User: The target is a MalT-like TPR region domain-containing protein from a Candidatus Rokubacteria bacterium, possibly just one domain of it. Where does this 94-residue minibinder sit?

Target: MQPPRSGPFPYAPINRRPTITWPNGARLALWVIPNVETAHARHLLGDIESHPDRFDAESGEAHYRQALALAEPRGMRPLVAHCHLGLGKLYRRTGKREQAQEHLTTAATLYHEMDMRFWLEKAEVEMRYLS

Starting binder: DDDFDDNALKVKVDKNGIIYIRVNGQTFTFDINDIDPETEEKIKQLLLSGLKSGVAVLIIEDDDEEDSKYTEEVIELLKKILEKILGELEDEEQ

Folding the sequences together gives this model.
């Protein structure tokens, strides 16, 4: 009856997740959810490709969206919010105002729900620049 | 501001080409002019350890000084290494 890690339970950072559900086979179960590191790596590549000194909007967007596609079904809500922040900043820089507003609002909503005040402030600053 | 440093990947390069990588609360140093394959592998394992600990964001610090001439090289190095990590992770997921 207890759902797997993608069920109704809130996302926990990877260093806390392996302790909740599995008996001694938990190491195999961790490998059964193998895309956590992949989602984080995709997000970091998005950040790299969004850096002003080597800006590659198309690749950065693709990596953020790939990270988001992995994170959402796995309930990785902090990473989901970070992906939306990254996309929002990227769309603001590339002049796509409506898409930037949608992603930044989503990020701010998620950060607020998770009480991630440092990141909420970052998203709100970005939204002010958009206006 | 510093509340999230323990979970951020921070990279800085100074005017002499020394790379400072902070991950998991520790700082490691490398010389951009002395990156051989063994050193590159060490950096890769360092980044991978951060990914496994839930590193959330990358912060590459720009300095206002002239040491920005190495920043693009550092970005290329990090991209190369992360692409290797991603390829290895996707192979393991088969």
């Amino acid at each position: 009856m207890q759902p797997p890690r993608s069920g109704p339970f809130p996302y926990a950072p990877i260093n806390r997740r392996p302790t909740i559900t599995w008996p001694n086979g938990a190491r195999l179960a961790l490998w059964v959810i193998p895309n956590v590191e992949t989602a984080h790596a995709r997000h970091l590549l998005g950040d790299i490709e969004s850096h002003p000194d080597r800006f590659d909007a198309e690749s950065g967007e693709a990596h953020y969206r790939q990270a988001l596609a992995l994170a959402e079904p796995r309930g990785m809500r902090p990473l989901v919010a970070h992906c939306h922040l990254g996309l929002g900043k990227l769309y603001r820089r590339t002049g796509k105002r409506e898409q930037a507003q949608e992603h930044l609002t989503t990020a701010a909503t998620l950060y607020h729900e998770m009480d991630m005040r440092f990141w909420l402030e970052k998203a709100e600053v970005e939204m002010r620049y958009l206006s | 501001d510093d509340d999230f440093d323990d979970n951020a990947l921070k990279v800085k390069v100074d005017k002499n080409g020394i790379i400072y990588i902070r991950v998991n609360g520790q700082t490691f140093t490398f010389d951009i002019n002395d990156i051989d394959p063994e050193t590159e592998e060490k950096i890769k394992q360092l980044l991978l350890s951060g990914l496994k600990s839930g590193v959330a964001v990358l912060i590459i610090e720009d300095d206002d000084e002239e040491d920005s001439k190495y920043t693009e090289e550092v970005i290329e190095l990090l991209k190369k290494i992360l692409e290797k990590i991603l390829g290895e992770l996707e192979d393991e997921e088969q």

Model: On a mostly helical site. The target's L44, L45 and I48 offer hydrophobic surface, with charged E37, D47, E49 and R54 around them and H82, F118 and W119 nearby. The binder approaches with helices 1 and 2, strand 4 and the loop before that strand. All structures and binding effects here are computed, and only experiments could confirm them.

User: What does the first trial, I60H+D62H, do?

Model: It ranks worse than the start, which remains the running best. The binder's I60, on strand 4, packs against target H51, whereas the more polar histidine only grazes it. Loop position 62 makes no lasting contact either way. Binder E93 also loses its hydrogen bond to target T38, so weaker packing at 60 may be only part of the cost.

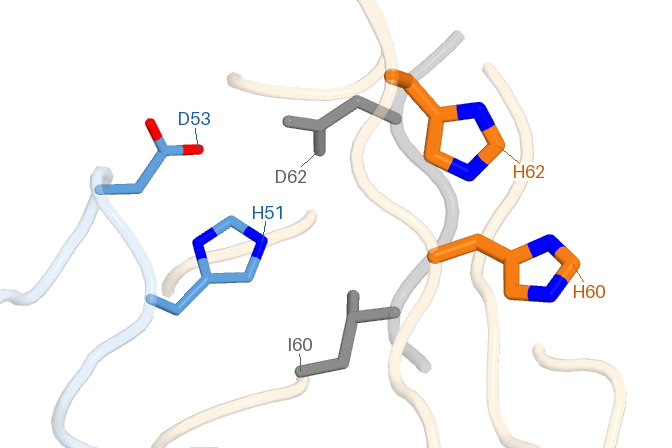
I60H+D62H near target H51 and D53, with old side chains gray, new ones orange and target residues blue. These views use one predicted model apiece and draw its polar contacts as dashes; a bond that most other predictions lack is treated as absent in the text.

User: And D1I+L89Q?

Model: Predicted affinity is lower, so both swaps are dropped. The binder's first residue goes from brushing target F118 to having no stable contact. On helix 2, Q89 hydrogen-bonds to target E37 where leucine packed against it, and binder E93 again loses target N35 and T38. A new hydrogen bond need not pay, since polar groups must shed water to form it.

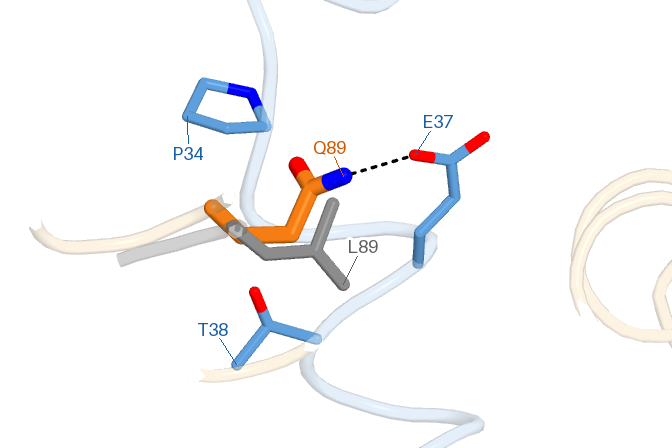
L89Q beside target P34, E37 and T38.

User: What about A56S?

Model: It ranks far better and becomes the running best. This binder loop residue keeps its backbone hydrogen bond to target H43, but its packing moves from target H82 to H40. Serine adds just a hydroxyl, so it plausibly suits a tight, polar spot among histidines, though that small contact change hardly explains so large a gain.

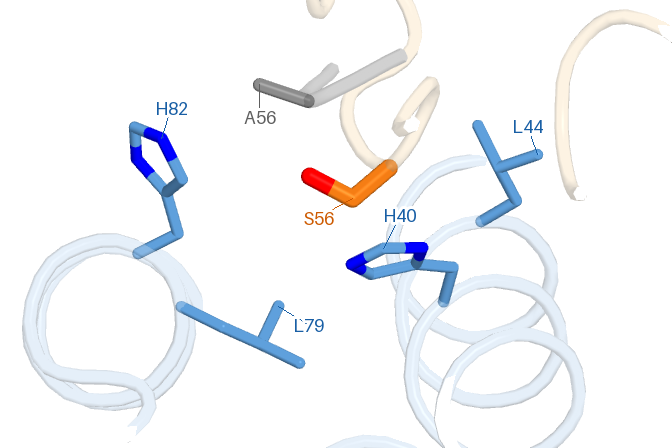
A56S among target H40, L44, L79 and H82.

User: How does D5W+V57Y compare?

Model: It scores far below the running best. In a binder loop, W5 finds packing on target F118 that aspartate lacked. On strand 4, however, Y57 keeps only target W119, where valine also reached H82. Binder S56 loses target H40, and binder L51 loses target L44. Tyrosine may be too bulky here, although the swaps are not tested separately.

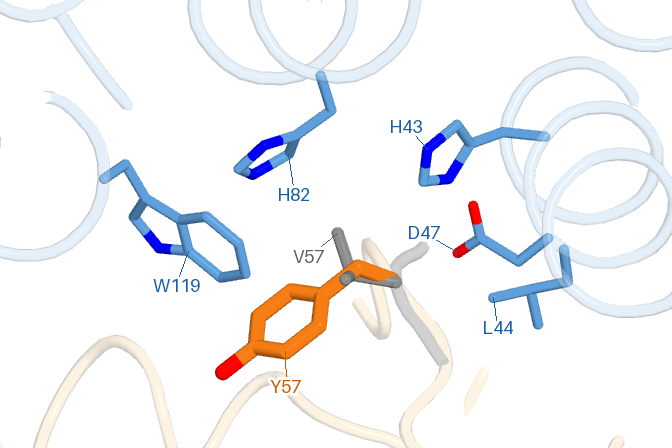
V57Y with target H43, L44, D47, H82 and W119.

User: What happens with L51F+V57I+L58K?

Model: The modelled interface deteriorates sharply, and the binder shifts. On helix 1, F51 touches the same target residues as leucine: E37, H40, A41 and L44. On strand 4, I57 trades target H82 and W119 for L44, while K58 moves to W119, giving up leucine's packing on D47 and I48 and its backbone hydrogen bond to D47. Binder S56 also loses target H40 and H43. The strand appears displaced, but no single swap can be blamed.

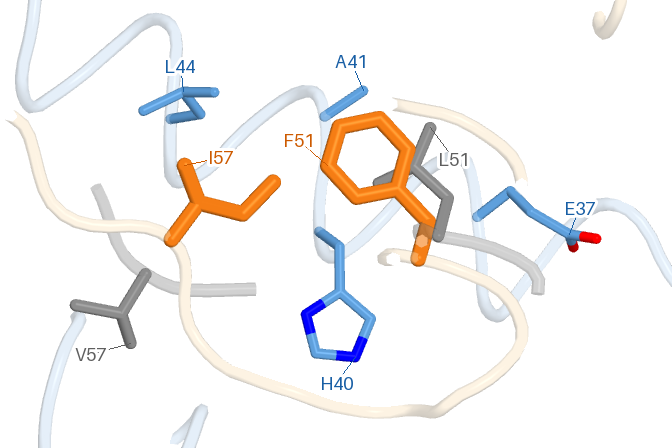
L51F and V57I near target E37, H40, A41 and L44, with the old binder laid onto the new pose.

User: Does D2T change anything?

Model: It ranks about the same and is not kept. Neither aspartate nor threonine at this spot near the binder's N-terminus holds a contact with the target, which probably explains why removing the charge matters so little.

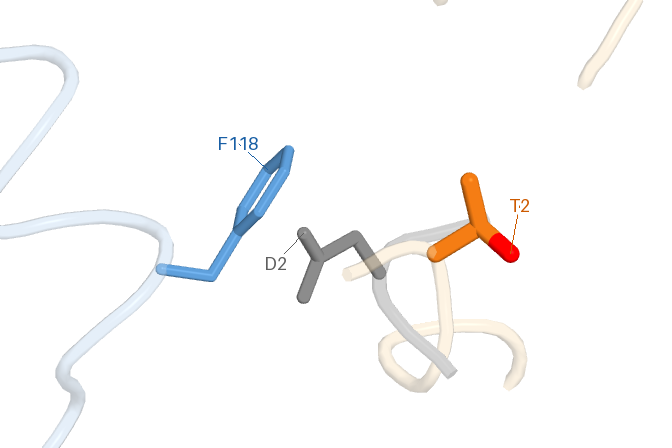
D2T, shown with target F118.

User: And K79Q?

Model: That swap is expected to hurt. On binder helix 2, K79 forms a salt bridge with target E49. Glutamine instead hydrogen-bonds to target E49 and R54 and packs on I48. These neutral contacts apparently cannot replace the attraction between opposite charges, so lysine stays.

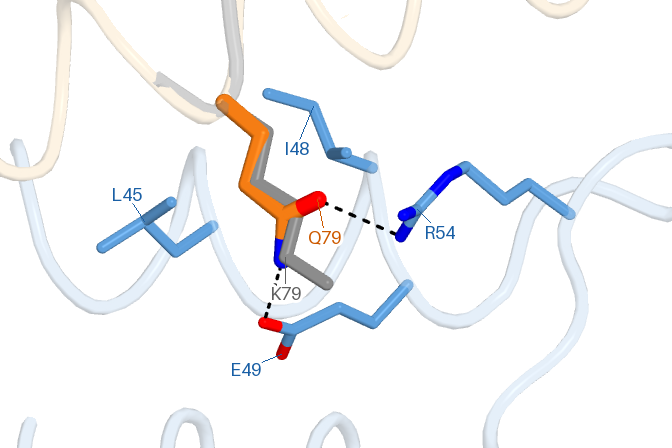
K79Q among target L45, I48, E49 and R54.

User: How does G54L+V57S+L78A fare?

Model: It ranks far worse, with no reliable placement from which to read new contacts. Beforehand, the binder's loop residue G54 grazes target H40, its V57 packs on target H82 and W119, and its L78, on helix 2, grazes target I48. Replacing glycine could strain the loop, and shrinking the other two could remove packing, but these effects cannot be separated.

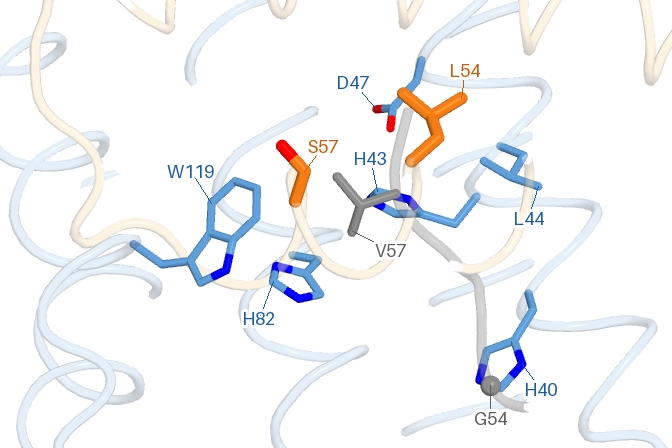
V57S and G54L near target H40, H43, H82 and W119, with the variant laid onto the earlier design's pose.

User: What comes of L48R+V57T+E93N?

Model: Predicted affinity is higher, and all three join A56S in the running best. On binder helix 1, R48 forms a salt bridge with target E37, where leucine had no regular partner. T57, branched and sized like valine, keeps target H82 and W119 and adds H43. On helix 2, N93 gives up glutamate's hydrogen bond to target T38. Binder S56 also gains a backbone-to-backbone hydrogen bond with target L44. Charge pairing and a snug, more polar residue at 57 are both plausible contributors.

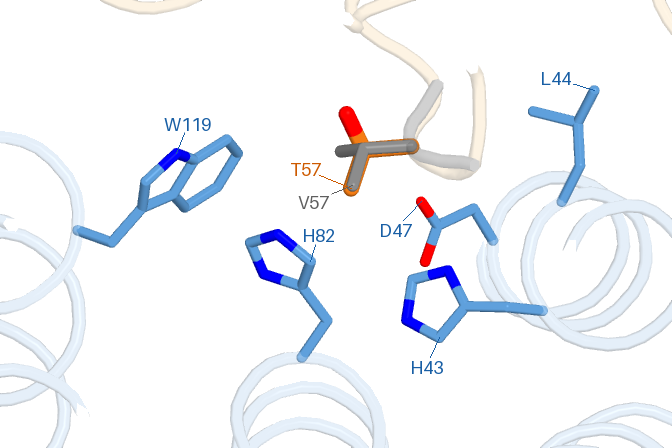
V57T with target H43, L44, D47, H82 and W119.

User: What does L78D do?

Model: It scores far below the running best, and the prediction cannot place the binder with confidence. Binder L78 has only slight contact with target I48, so lost target packing is an unlikely explanation. The leucine may instead support the binder's own core, where a charge would be costly. That would also fit the earlier variant containing L78A.

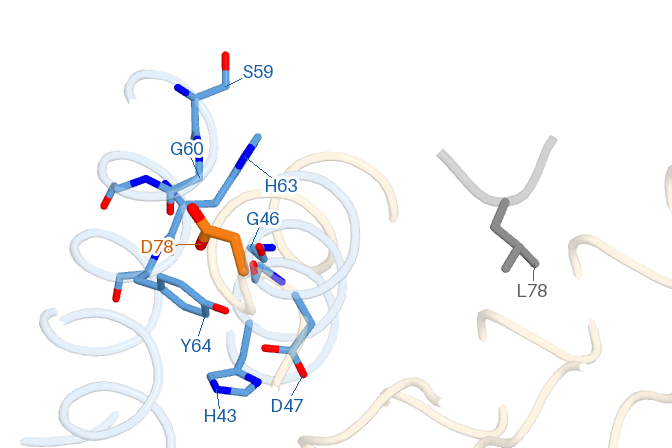
L78D with target R42, H43, D47 and Y64 among the residues drawn, the variant laid onto the earlier design's pose.

User: And K52Q+S56E?

Model: Predicted affinity is much lower, and the pose moves. On binder helix 1, Q52 still packs on target E37 and adds a hydrogen bond, but lysine's positive charge is gone. E56 keeps target H40 and H43 and reaches H82, yet loses the backbone hydrogen bond with L44. Binder L51 loses its own to target H40. Glutamate may crowd the loop, though Q52 could share the blame.

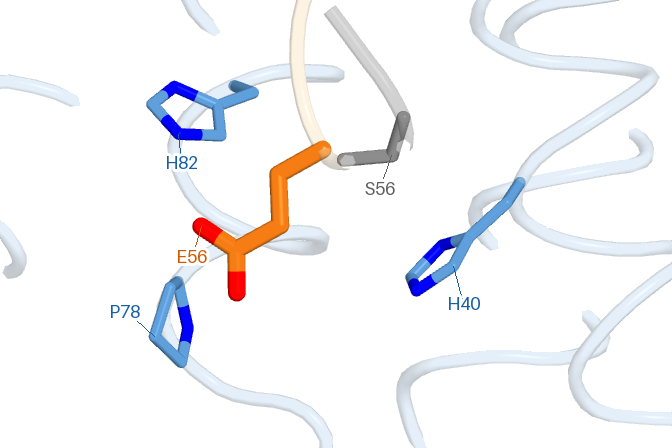
S56E near target H40, P78 and H82, with the old binder laid onto the new pose.

User: What about L89I?

Model: It scores level with the running best, so leucine stays. Late in binder helix 2, isoleucine keeps the packing on target E37 and exchanges T38 for P34. One similarly sized hydrophobic side chain seems to serve as well as the other.

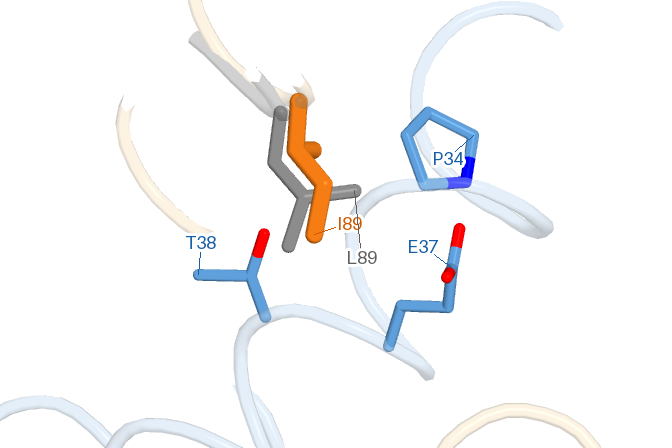
L89I beside target P34, E37 and T38.

User: How does S68K+I75L do?

Model: The modelled interface improves, and both helix 2 swaps enter the running best. Binder position 68 has no persistent target contact before or after. L75 keeps isoleucine's packing on target H51 and R54 and adds I48. Binder T71 gains target D53, while binder I60 loses target H51 and binder E90 loses its salt bridge with target R42. Leucine's different branching may fit better, but lysine could also help by offsetting the binder's negative charge.

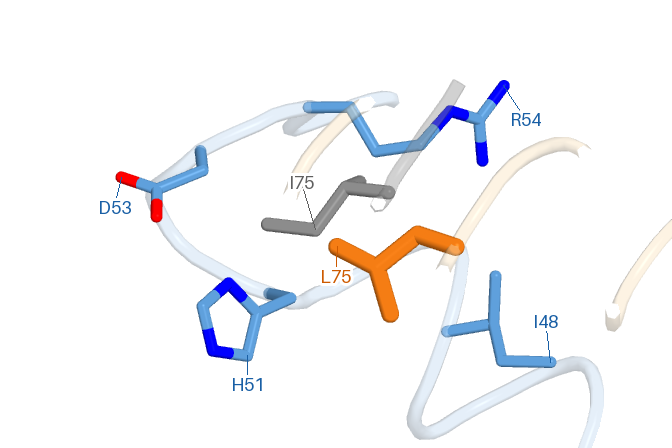
I75L among target I48, H51, D53 and R54.

User: What is the effect of L51Y?

Model: It ranks far worse and shifts the pose. On binder helix 1, tyrosine retains leucine's packing on target E37, H40 and A41 and adds L44, but loses the backbone hydrogen bond to H40. Binder K52 also comes off target E37. The variant containing L51F moved too, suggesting that an aromatic ring is too large here.

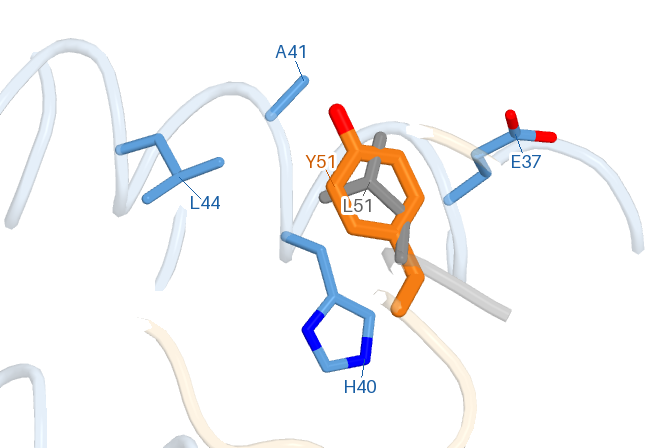
L51Y against target E37, H40, A41 and L44, with the old binder laid onto the new pose.

User: And N7S+L51A?

Model: Predicted affinity is essentially unchanged, and neither swap is kept. Binder loop position 7 goes from skimming target P13 to skimming H82 and W119. A51 gives up leucine's packing but preserves the backbone hydrogen bond to target H40, and binder L82 gains target A41. Unless S7 is compensating, backbone placement at 51 seems to matter more than side-chain packing.

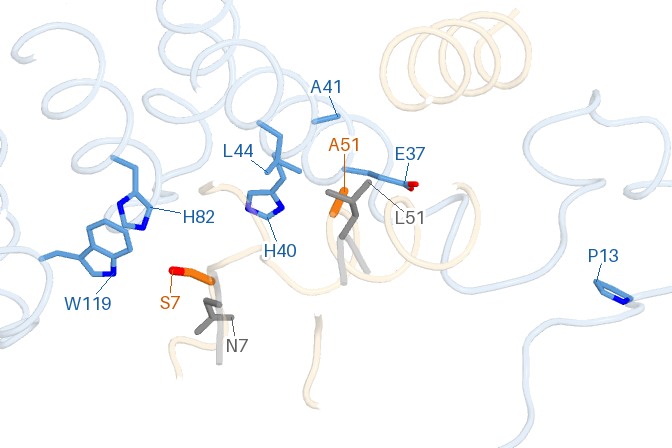
L51A+N7S with target P13, E37, H40, A41, H82 and W119.

User: What does L9F+E76D+N93D give?

Model: It ranks about even, leaving the running best as it is. On binder strand 1, F9 packs on target L44 as leucine did. On helix 2, the shorter D76 keeps the salt bridge with target R54 but loses the packing there, and D93 packs on target Y11 where asparagine brushed N35. The main interactions survive, and small gains and losses may cancel.

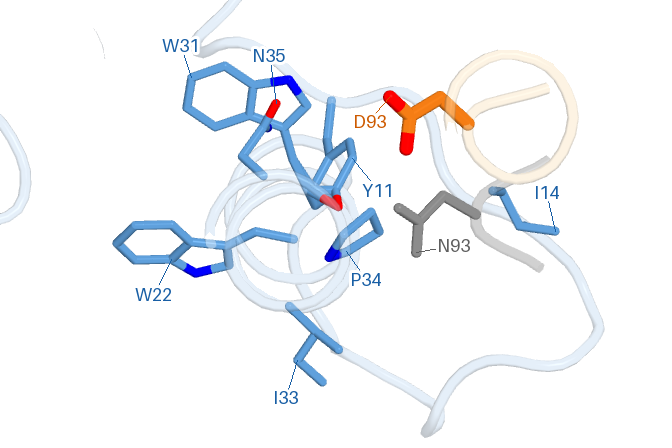
N93D near target Y11, P34 and N35.

User: Which design is best overall?

Model: The one carrying L48R+A56S+V57T+S68K+I75L+E93N. It ranks far better than the start, and its interface is predicted with confidence.

Final binder: DDDFDDNALKVKVDKNGIIYIRVNGQTFTFDINDIDPETEEKIKQLLRSGLKSGVSTLIIEDDDEEDKKYTEEVLELLKKILEKILGELEDENQ

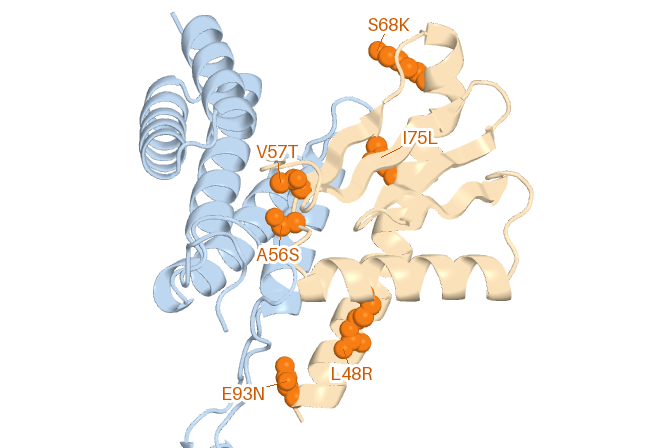
The final complex, with the target pale blue, the binder pale orange and side chains that differ from the start as orange spheres.

User: So what does this target want from a binder?

Model: The predictions favor a close backbone fit, with binder positions 51, 56 and 58 hydrogen-bonding to target H40, H43 and D47. Serine at 56 is the clearest single gain. At 57, compact threonine or valine suits target H82 and W119, while 51 takes leucine and apparently alanine.

Along binder helix 2, the best model has leucines at 75, 82, 86 and 89 covering the target from H51 through I48, L45 and L44 to E37, although 82 and 86 are never varied. Around them it pairs charges: binder K79 with target E49, an acid at binder 76 with target R54, and binder R48 with target E37. Of these, only K79 is tested alone.

The predictions argue against tyrosine at binder 51, aspartate in place of its L78, and glutamine in place of its K79. With less certainty, because other swaps came along, they also disfavor phenylalanine at 51, large side chains at 56 or 57, and lysine at 58. Extra contacts that come at the cost of the backbone fit are not expected to help.